# Nanobody variants against YwiB

The target is the beta-barrel protein YwiB from a Clostridiales bacterium.

Target sequence: MRLVTMGTLTGENDTWKLRYEENQSDTKEKRRVTMTMDGGVVTMARDGSWGTNMVFRQGRRFETSYTTPFGSFGMGIFPTQVNYKVEDSGDGEIALRYQLDIQGQFTSVNDLKISFSPNNRA

Starting nanobody, the first working design: EVQLVESGGGLVQPGGSLTLSCAASGFTFSTYIMAWYRQAPGKKRELVAYIIGNNPTQYMKSVKGRFTISRDNAKNSVYLQMNSLRAEDTAVYYCAAKRIFGGFIYWGQGTLVTVSS

Predicted complex (target, then binder):
């Protein structure tokens, strides 16, 4: 599955922030997604419906809550791969592989890849 | 290509039961949140129930105790068992699929449920 949207990338010297907007499927409002890349650690913040705040440190489990229209539940994330790169051109990629548990029960292994490029080179 | 196909809608009397089915293809079914939404005439589409993996399942307050969502990963299918149906349950019901961290929802075409005497 692939989603294409517009966003902004800020930062330098291996410290980066990526912001973009997504439509929330159960509301009319768009929500902001903020990702940071710093020192080998990736964070991802979403709020509102279907939202969560996550920290991806390779080899370290992170506990968080996942918000749904019906409330929140506990979730654990154990990243086995946390990789990103940002080129001088502004092209870049975030690649994550992690194990997911829901209320302590193992659910799945997931892969997430986000690719981005400058709009003015289309 | 992602496809969700609902079936099982129809006309049913108040107090009756109906089972909705959704066949999914084009993605790794087991890694998605599966959900049922409904839209009554003149109203906004609203979340009815969702299921993540085998747990958790959650329901809107007005259907809790009457509706049951389930999934069969071997058949790439999700179901909504609807019991004790009421006139207010009349709506087009949509199957939906979402990755846990993705912002986009895939929608089916909908199946009409009419609860009327």

All structures and shifts in binding described here are computed predictions, not measurements.

## Round 1

Problem: Is the Y50->Q/G103->L variant a stronger binder than the working design?

Solution: No, it is predicted to be weaker and is dropped. Binder Y50, in CDR2, lies against target W50, F70 and F73 and hydrogen-bonds to T68. In CDR3, the binder's G103 backbone bonds to target E22. The variant cannot be placed reliably, so its contacts are unknown.

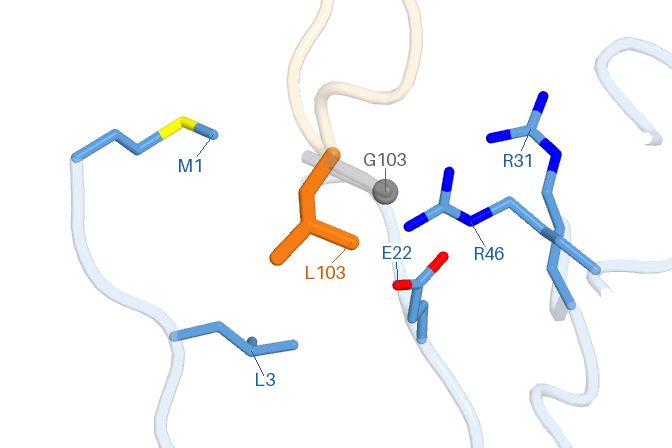
G103->L near target E22, R31 and R46, with the old residue gray, the new one orange and target residues blue. The close-ups each come from a single predicted structure, whose polar contacts are dashed; the description keeps to bonds found in a majority of the models.

## Round 2

Problem: How does binding shift, if at all, with Y50->R/F101->Y?

Solution: Predicted binding shifts sharply downward, so the working design stays. Binder F101, in CDR3, sits among target T52, M54, M75 and Y98. This largely nonpolar pocket may not accommodate an added hydroxyl, though there is no dependable model, and arginine could also be responsible.

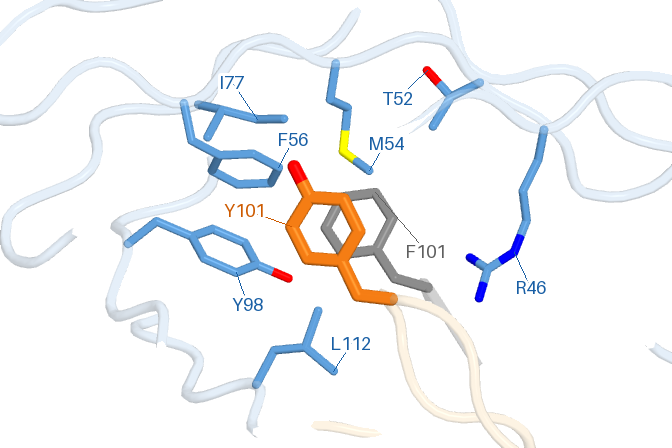
F101->Y overlaid on the earlier design's pose, with target T52, M54 and Y98.

## Round 3

Problem: Assuming Q58->G/K98->R were built, would it beat the working design?

Solution: Most likely yes, by prediction, and both changes are kept. In CDR3, arginine still rests on target W50 near the like-charged R31, but its branched tip adds a hydrogen bond to target Q24. In CDR2, glycine gives up most contact with target F70, and binder Y50 leaves target F73. Either change could supply the gain.

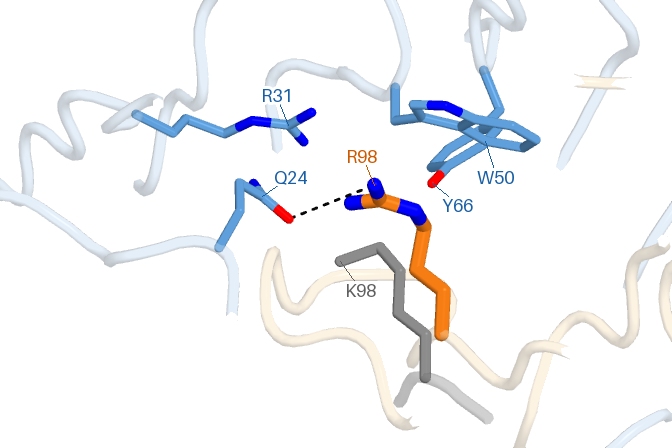
K98->R with target Q24, R31 and W50.

## Round 4

Problem: Is Y59->L/I100->V/G103->K/I105->Y an upgrade for binding?

Solution: No, it is a predicted sideways move and is not adopted. Valine preserves binder I100's contacts with target Y66 and L100, while binder positions 59 and 105 stay peripheral. Lysine forms a salt bridge with target E22, but binder W107 loses target D26, perhaps offsetting it.

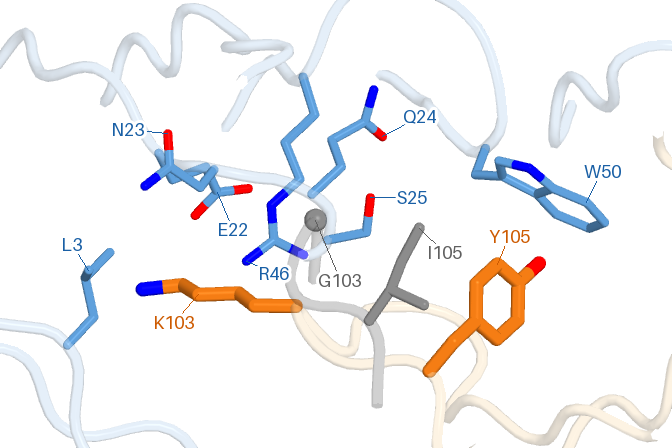
G103->K/I105->Y with target E22, Q24, S25 and W50.

## Round 5

Problem: Does R98->Y/F104->I make a stronger binder?

Solution: No, it is predicted to be far weaker and is set aside. The changes remove the arginine that bonds to target Q24 and the CDR3 ring that lies against target M1 and S25. Either loss may matter, and the variant's placement is too uncertain to say more.

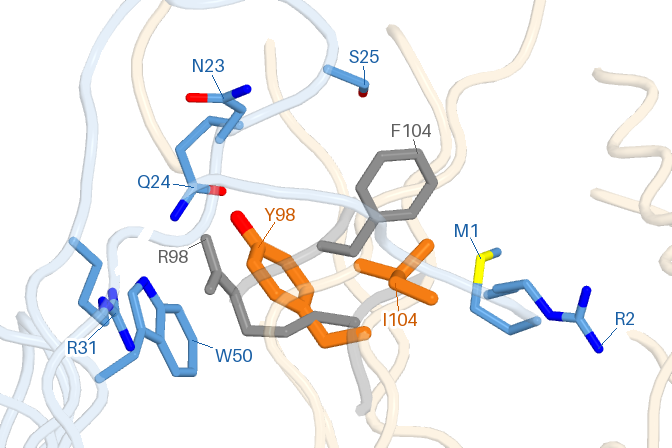
R98->Y/F104->I overlaid on the earlier design's pose, with target M1, Q24, S25 and W50.

## Round 6

Problem: Can you tell how binding shifts, if at all, with Y59->K/R99->H/F101->L/Y106->F?

Solution: Predicted binding hardly shifts, and the working design stands. Leucine keeps the backbone bond to target R46 and touches target M54 and Y98, but fills less of the pocket. Binder F106 still meets target M1, binder F104 gains target L3, and the other changed residues remain marginal. A full pocket may be unnecessary.

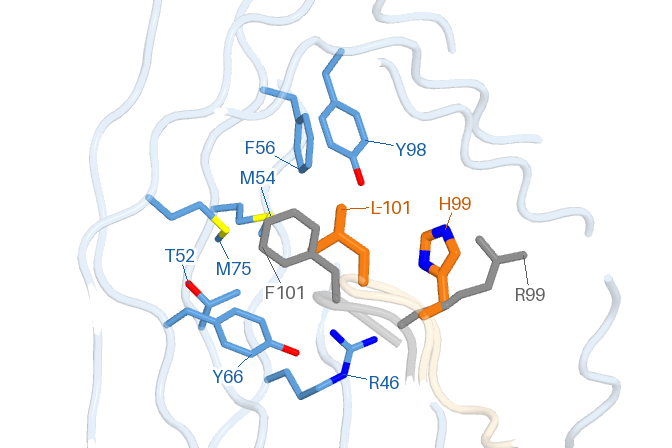
F101->L/R99->H with target R46, M54, Y66 and Y98.

## Round 7

Problem: If G58->Q/F104->N were made, would it outdo the working design?

Solution: Probably not; it is predicted to fall far short and is dropped. Glutamine regains contact with target F70, while asparagine abandons target M1 and S25 and only grazes N23. Losing the ring's broad surface may hurt, as may replacing the flexible glycine.

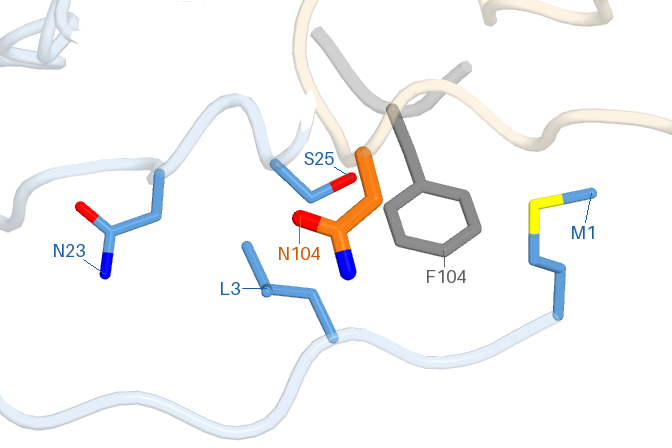
F104->N with target M1, N23 and S25.

## Round 8

Problem: Is Y50->Q/I52->L/G53->H an upgrade over the working design?

Solution: No, this CDR2 trio is a predicted downgrade and is not kept. Glutamine retains the hydrogen bond to target T68 but loses target W50. Leucine keeps target F73 and I102, and histidine reaches target T107. Binder F101 also slips off target Y66, so the lost aromatic contacts may outweigh what histidine adds.

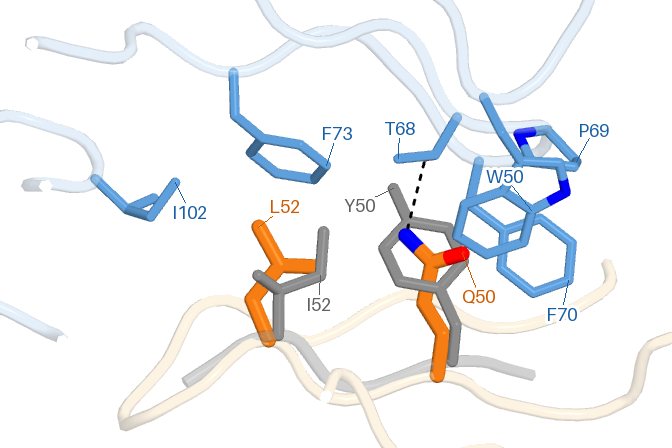
Y50->Q/I52->L with target W50, T68, F73 and I102.

## Round 9

Problem: Is the R98->Y/F101->W/Y106->L variant a stronger binder?

Solution: No, it is computed to be much weaker and is discarded. No trustworthy arrangement emerges. Tryptophan may crowd the pocket around target M54 and M75, but the binder also loses the arginine bonded to target Q24 and the ring resting on target M1.

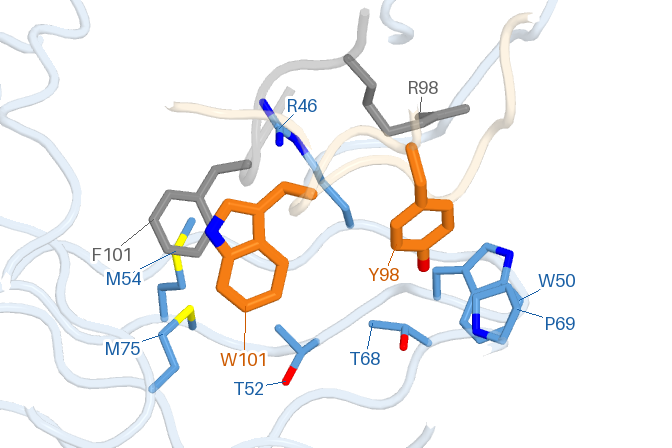
F101->W/R98->Y with target W50, M54 and M75.

## Round 10

Problem: What happens to binding with R98->V/I100->V/G102->Y?

Solution: Predicted binding drops steeply, and the working design stays. The new contacts are unresolved. Since I100->V was tolerated in round 4, suspicion falls on losing binder R98, or on putting a large ring where binder G102 skims target E22 and R46.

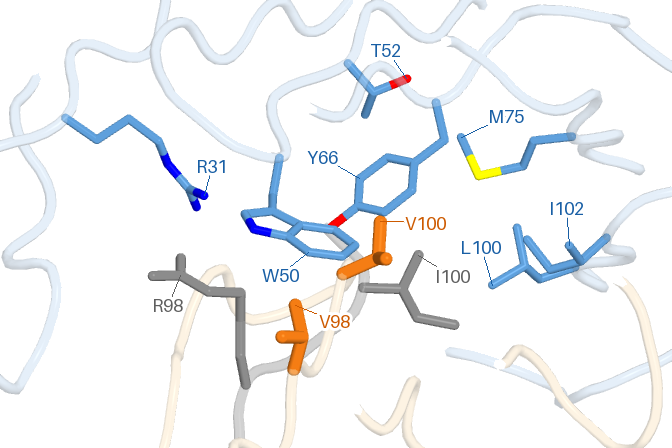
I100->V/R98->V with target R31, W50, Y66 and L100.

## Round 11

Problem: Assuming I33->V/R99->Q/F101->G/I105->Q were built, would it beat the working design?

Solution: Most likely yes; predicted binding improves, and all four changes carry forward. Glycine vacates the pocket but keeps the backbone bond to target R46. Valine, in CDR1, holds target W50 but loses Y66, and both glutamines remain peripheral. Binder Y50 regains target F73, while binder I100 loses its bond to target Y66 and binder W107 leaves target D26. These contacts, mostly losses, do not explain the gain.

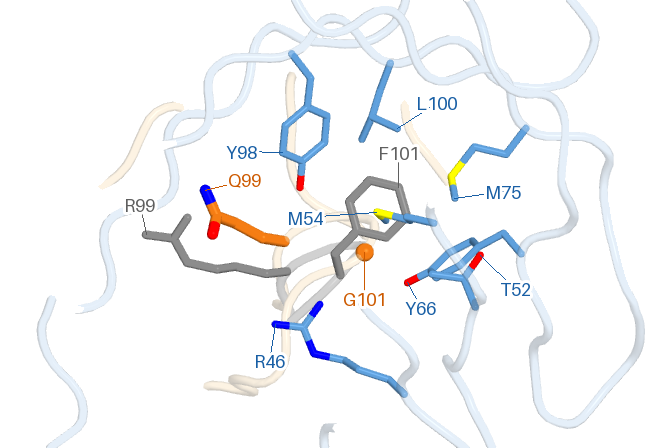
F101->G/R99->Q with target R46, M54, Y66 and M75.

## Round 12

Problem: Is T31->S/R98->K/F104->T/Y106->F an upgrade for binding?

Solution: No, the prediction is a sideways move, so nothing is adopted. Lysine stays on target W50 without bonding to Q24, and serine, in CDR1, draws back from target S108. In possible compensation, binder T104 joins F106 against target M1, binder N55 bonds to target Q105, and binder W107 returns to target D26.

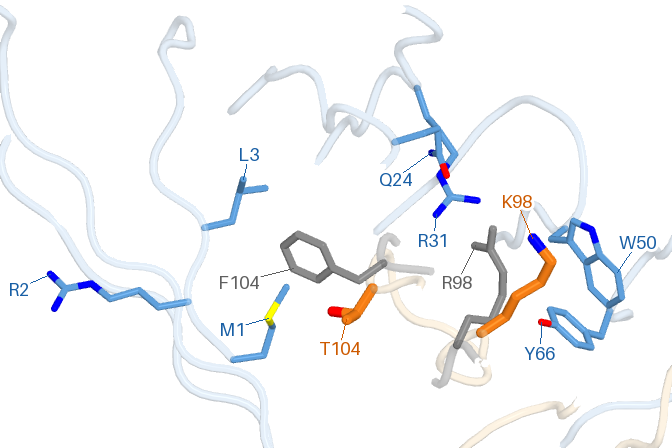
R98->K/F104->T with target M1, Q24 and W50.

## Round 13

Problem: Does G58->L/Y59->K give a stronger binder?

Solution: No, it is predicted to be far weaker and is dropped. Both original residues only brush target F70, and the variant has no reliable placement. Because Y59->K was tolerated in round 6, leucine is the likelier cause, perhaps through crowding or reduced backbone freedom.

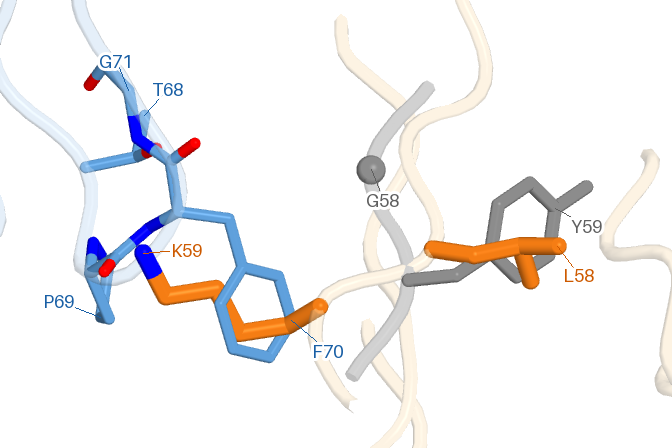
G58->L/Y59->K overlaid on the earlier design's pose, with target P69, F70 and G71.

## Round 14

Problem: How does binding shift, if at all, with Y50->H/I52->Q/G58->V/Q105->W?

Solution: Computed binding shifts far downward, leaving the working design in place. Binder Y50 and I52 together cover target W50, Y66, F70, F73 and I102. Glutamine may suit this oily surface poorly, and binder G58 is again replaced, but without a credible structure the cause stays open.

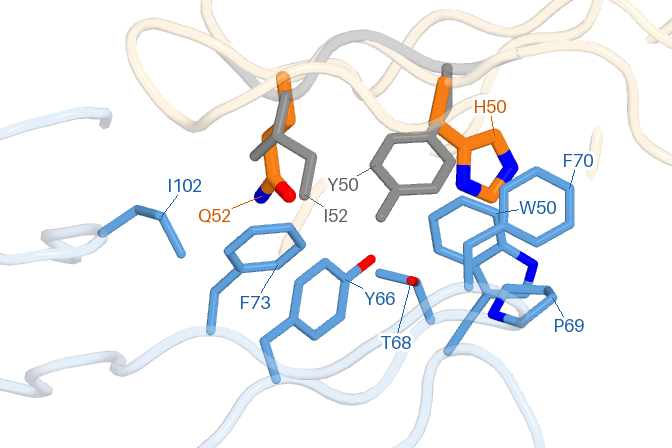
Y50->H/I52->Q overlaid on the earlier design's pose, with target W50, F70, F73 and I102.

## Round 15

Problem: If built, would V33->P/I52->T/G53->Y/T57->V beat the working design?

Solution: Probably not; it is expected to fall far short and is set aside. Proline loses target W50, threonine keeps only target F73, and the new valine makes no lasting contact. Binder P56 also leaves target F73. Gains, including tyrosine against target Q105 and T107, apparently cannot replace this hydrophobic packing.

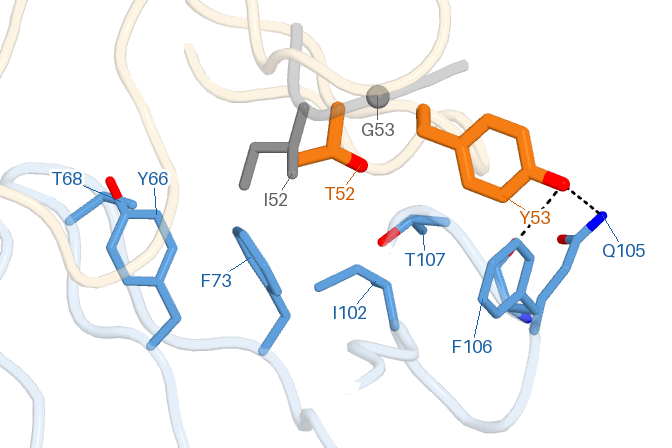
I52->T/G53->Y with target F73, I102, Q105 and T107.

## Round 16

Problem: Is T31->N/P56->I/G101->F/Q105->D an upgrade over the working design?

Solution: No, it is a predicted downgrade and is not kept. Phenylalanine refills the pocket, asparagine bonds to the backbone of target V109, and binder I100 recovers its bond to target Y66. Isoleucine keeps target F73 and I102, while aspartate grazes target S25. The richer contacts do not account for the decline.

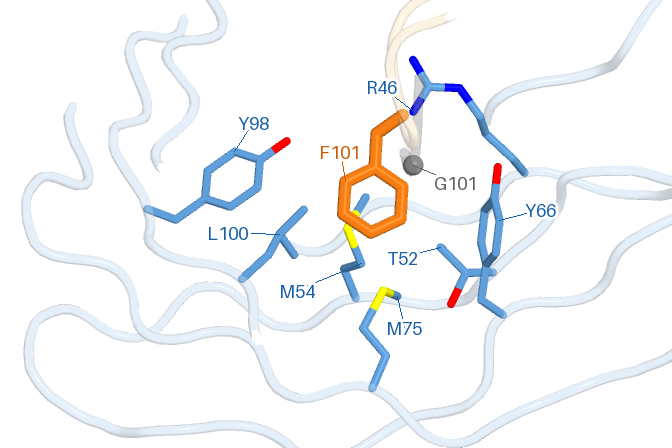
G101->F with target M54, Y66, M75 and Y98.

## Round 17

Problem: Is the Y50->F/Y59->M/G102->A/G103->E variant a stronger binder?

Solution: No, it is predicted to bind about as well, and the working design stands. Phenylalanine keeps tyrosine's packing without the bond to target T68, suggesting the hydroxyl is dispensable. Glutamate forms a salt bridge with target R31 but sits beside the negative target E22, so the effects may cancel. Methionine and alanine make little contact.

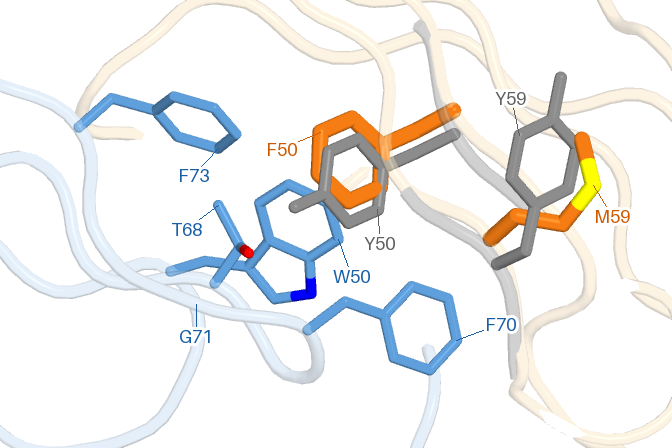
Y50->F/Y59->M with target W50, T68, F70 and F73.

## Round 18

Problem: Which way, if either, does binding move with G58->Q/G101->M?

Solution: Predicted binding moves downward, and the pair is dropped. Glutamine meets target F70, and methionine lies against target M54, M75 and Y98, but the backbone bond to target R46 disappears. Despite gains elsewhere, including a salt bridge from binder R45 to target D26, one or both glycines seem preferable.

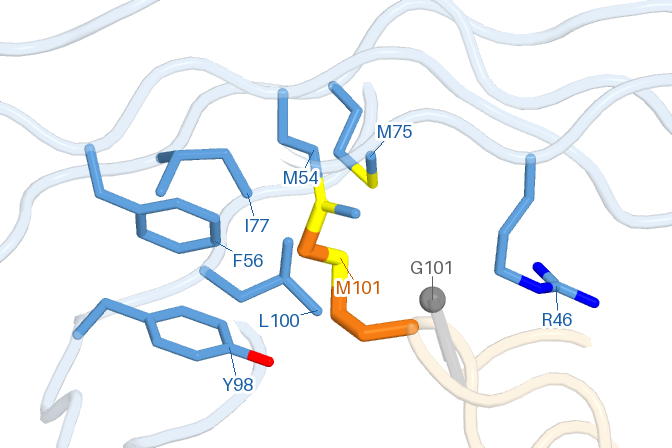
G101->M with target R46, M54, M75 and Y98.

## Round 19

Problem: Assuming F29->V/Y50->N/G103->S were built, would it beat the working design?

Solution: Most likely yes, by prediction, and all three changes are kept. Serine hydrogen-bonds to target E22 and R46, plausibly because a small, neutral hydroxyl group suits both charges. Asparagine retains only target F70, and binder position 29 stays off the interface. Binder I52 loses target Y66, but new hydrogen bonds join binder Y37 to target D26 and binder N54 to the backbone of target I102. The polar gains may outweigh the lost packing, though no single change can be credited.

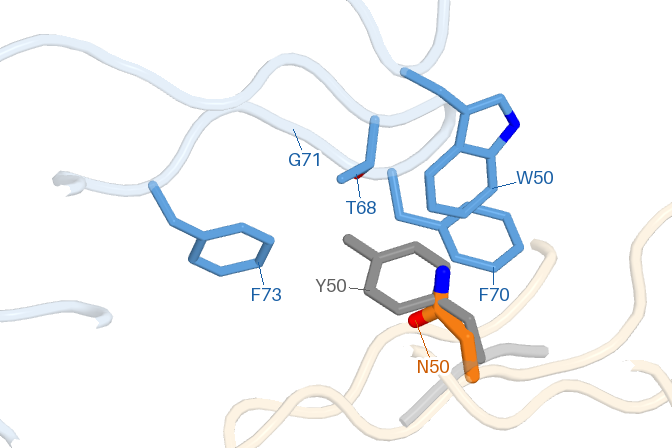
Y50->N with target W50, T68, F70 and F73.

## The final design and what the target wants

The round 19 variant is the best overall, with predicted binding far better than the start's. It combines the changes from rounds 3, 11 and 19, and its interface is modelled with moderate confidence.

Final sequence: EVQLVESGGGLVQPGGSLTLSCAASGFTVSTYVMAWYRQAPGKKRELVANIIGNNPTGYMKSVKGRFTISRDNAKNSVYLQMNSLRAEDTAVYYCAARQIGGSFQYWGQGTLVTVSS

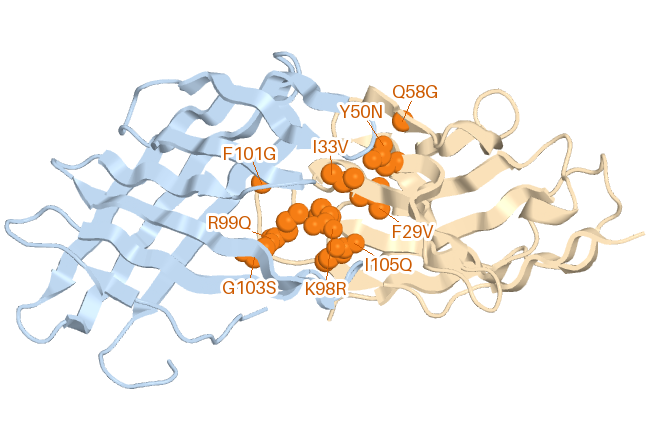
The final complex, with the target pale blue, the binder pale orange and side chains that differ from the start as orange spheres.

The predictions favor nonpolar cover for the target's aromatic surface. Binder V33, L47, I52, P56, M60 and I100 together meet target W50, Y66, F70 and F73. Variants with polar residues at binder position 52 fare badly. Binder position 50 can do without a ring, since asparagine appears in the best design, although variants with glutamine, histidine or arginine there all lose ground.

In CDR3, the predictions favor a long, positive side chain at position 98, where the final arginine lies on target W50 and pairs with target D26. They favor glycine at binder position 101, bonding through its backbone to target R46, and serine at binder position 103, linking target E22 and R46. Binder F104 and Y106 cover the target's N-terminus, while the binder's framework residues Y37 and W107 hydrogen-bond to target D26 and S25, respectively.

On the binder, the predictions discourage replacing G58, putting tyrosine or valine at 98, placing large rings at 101, or using isoleucine or asparagine at 104. Every round combines changes, so each preference is an inference, and added contacts alone do not ensure better predicted binding.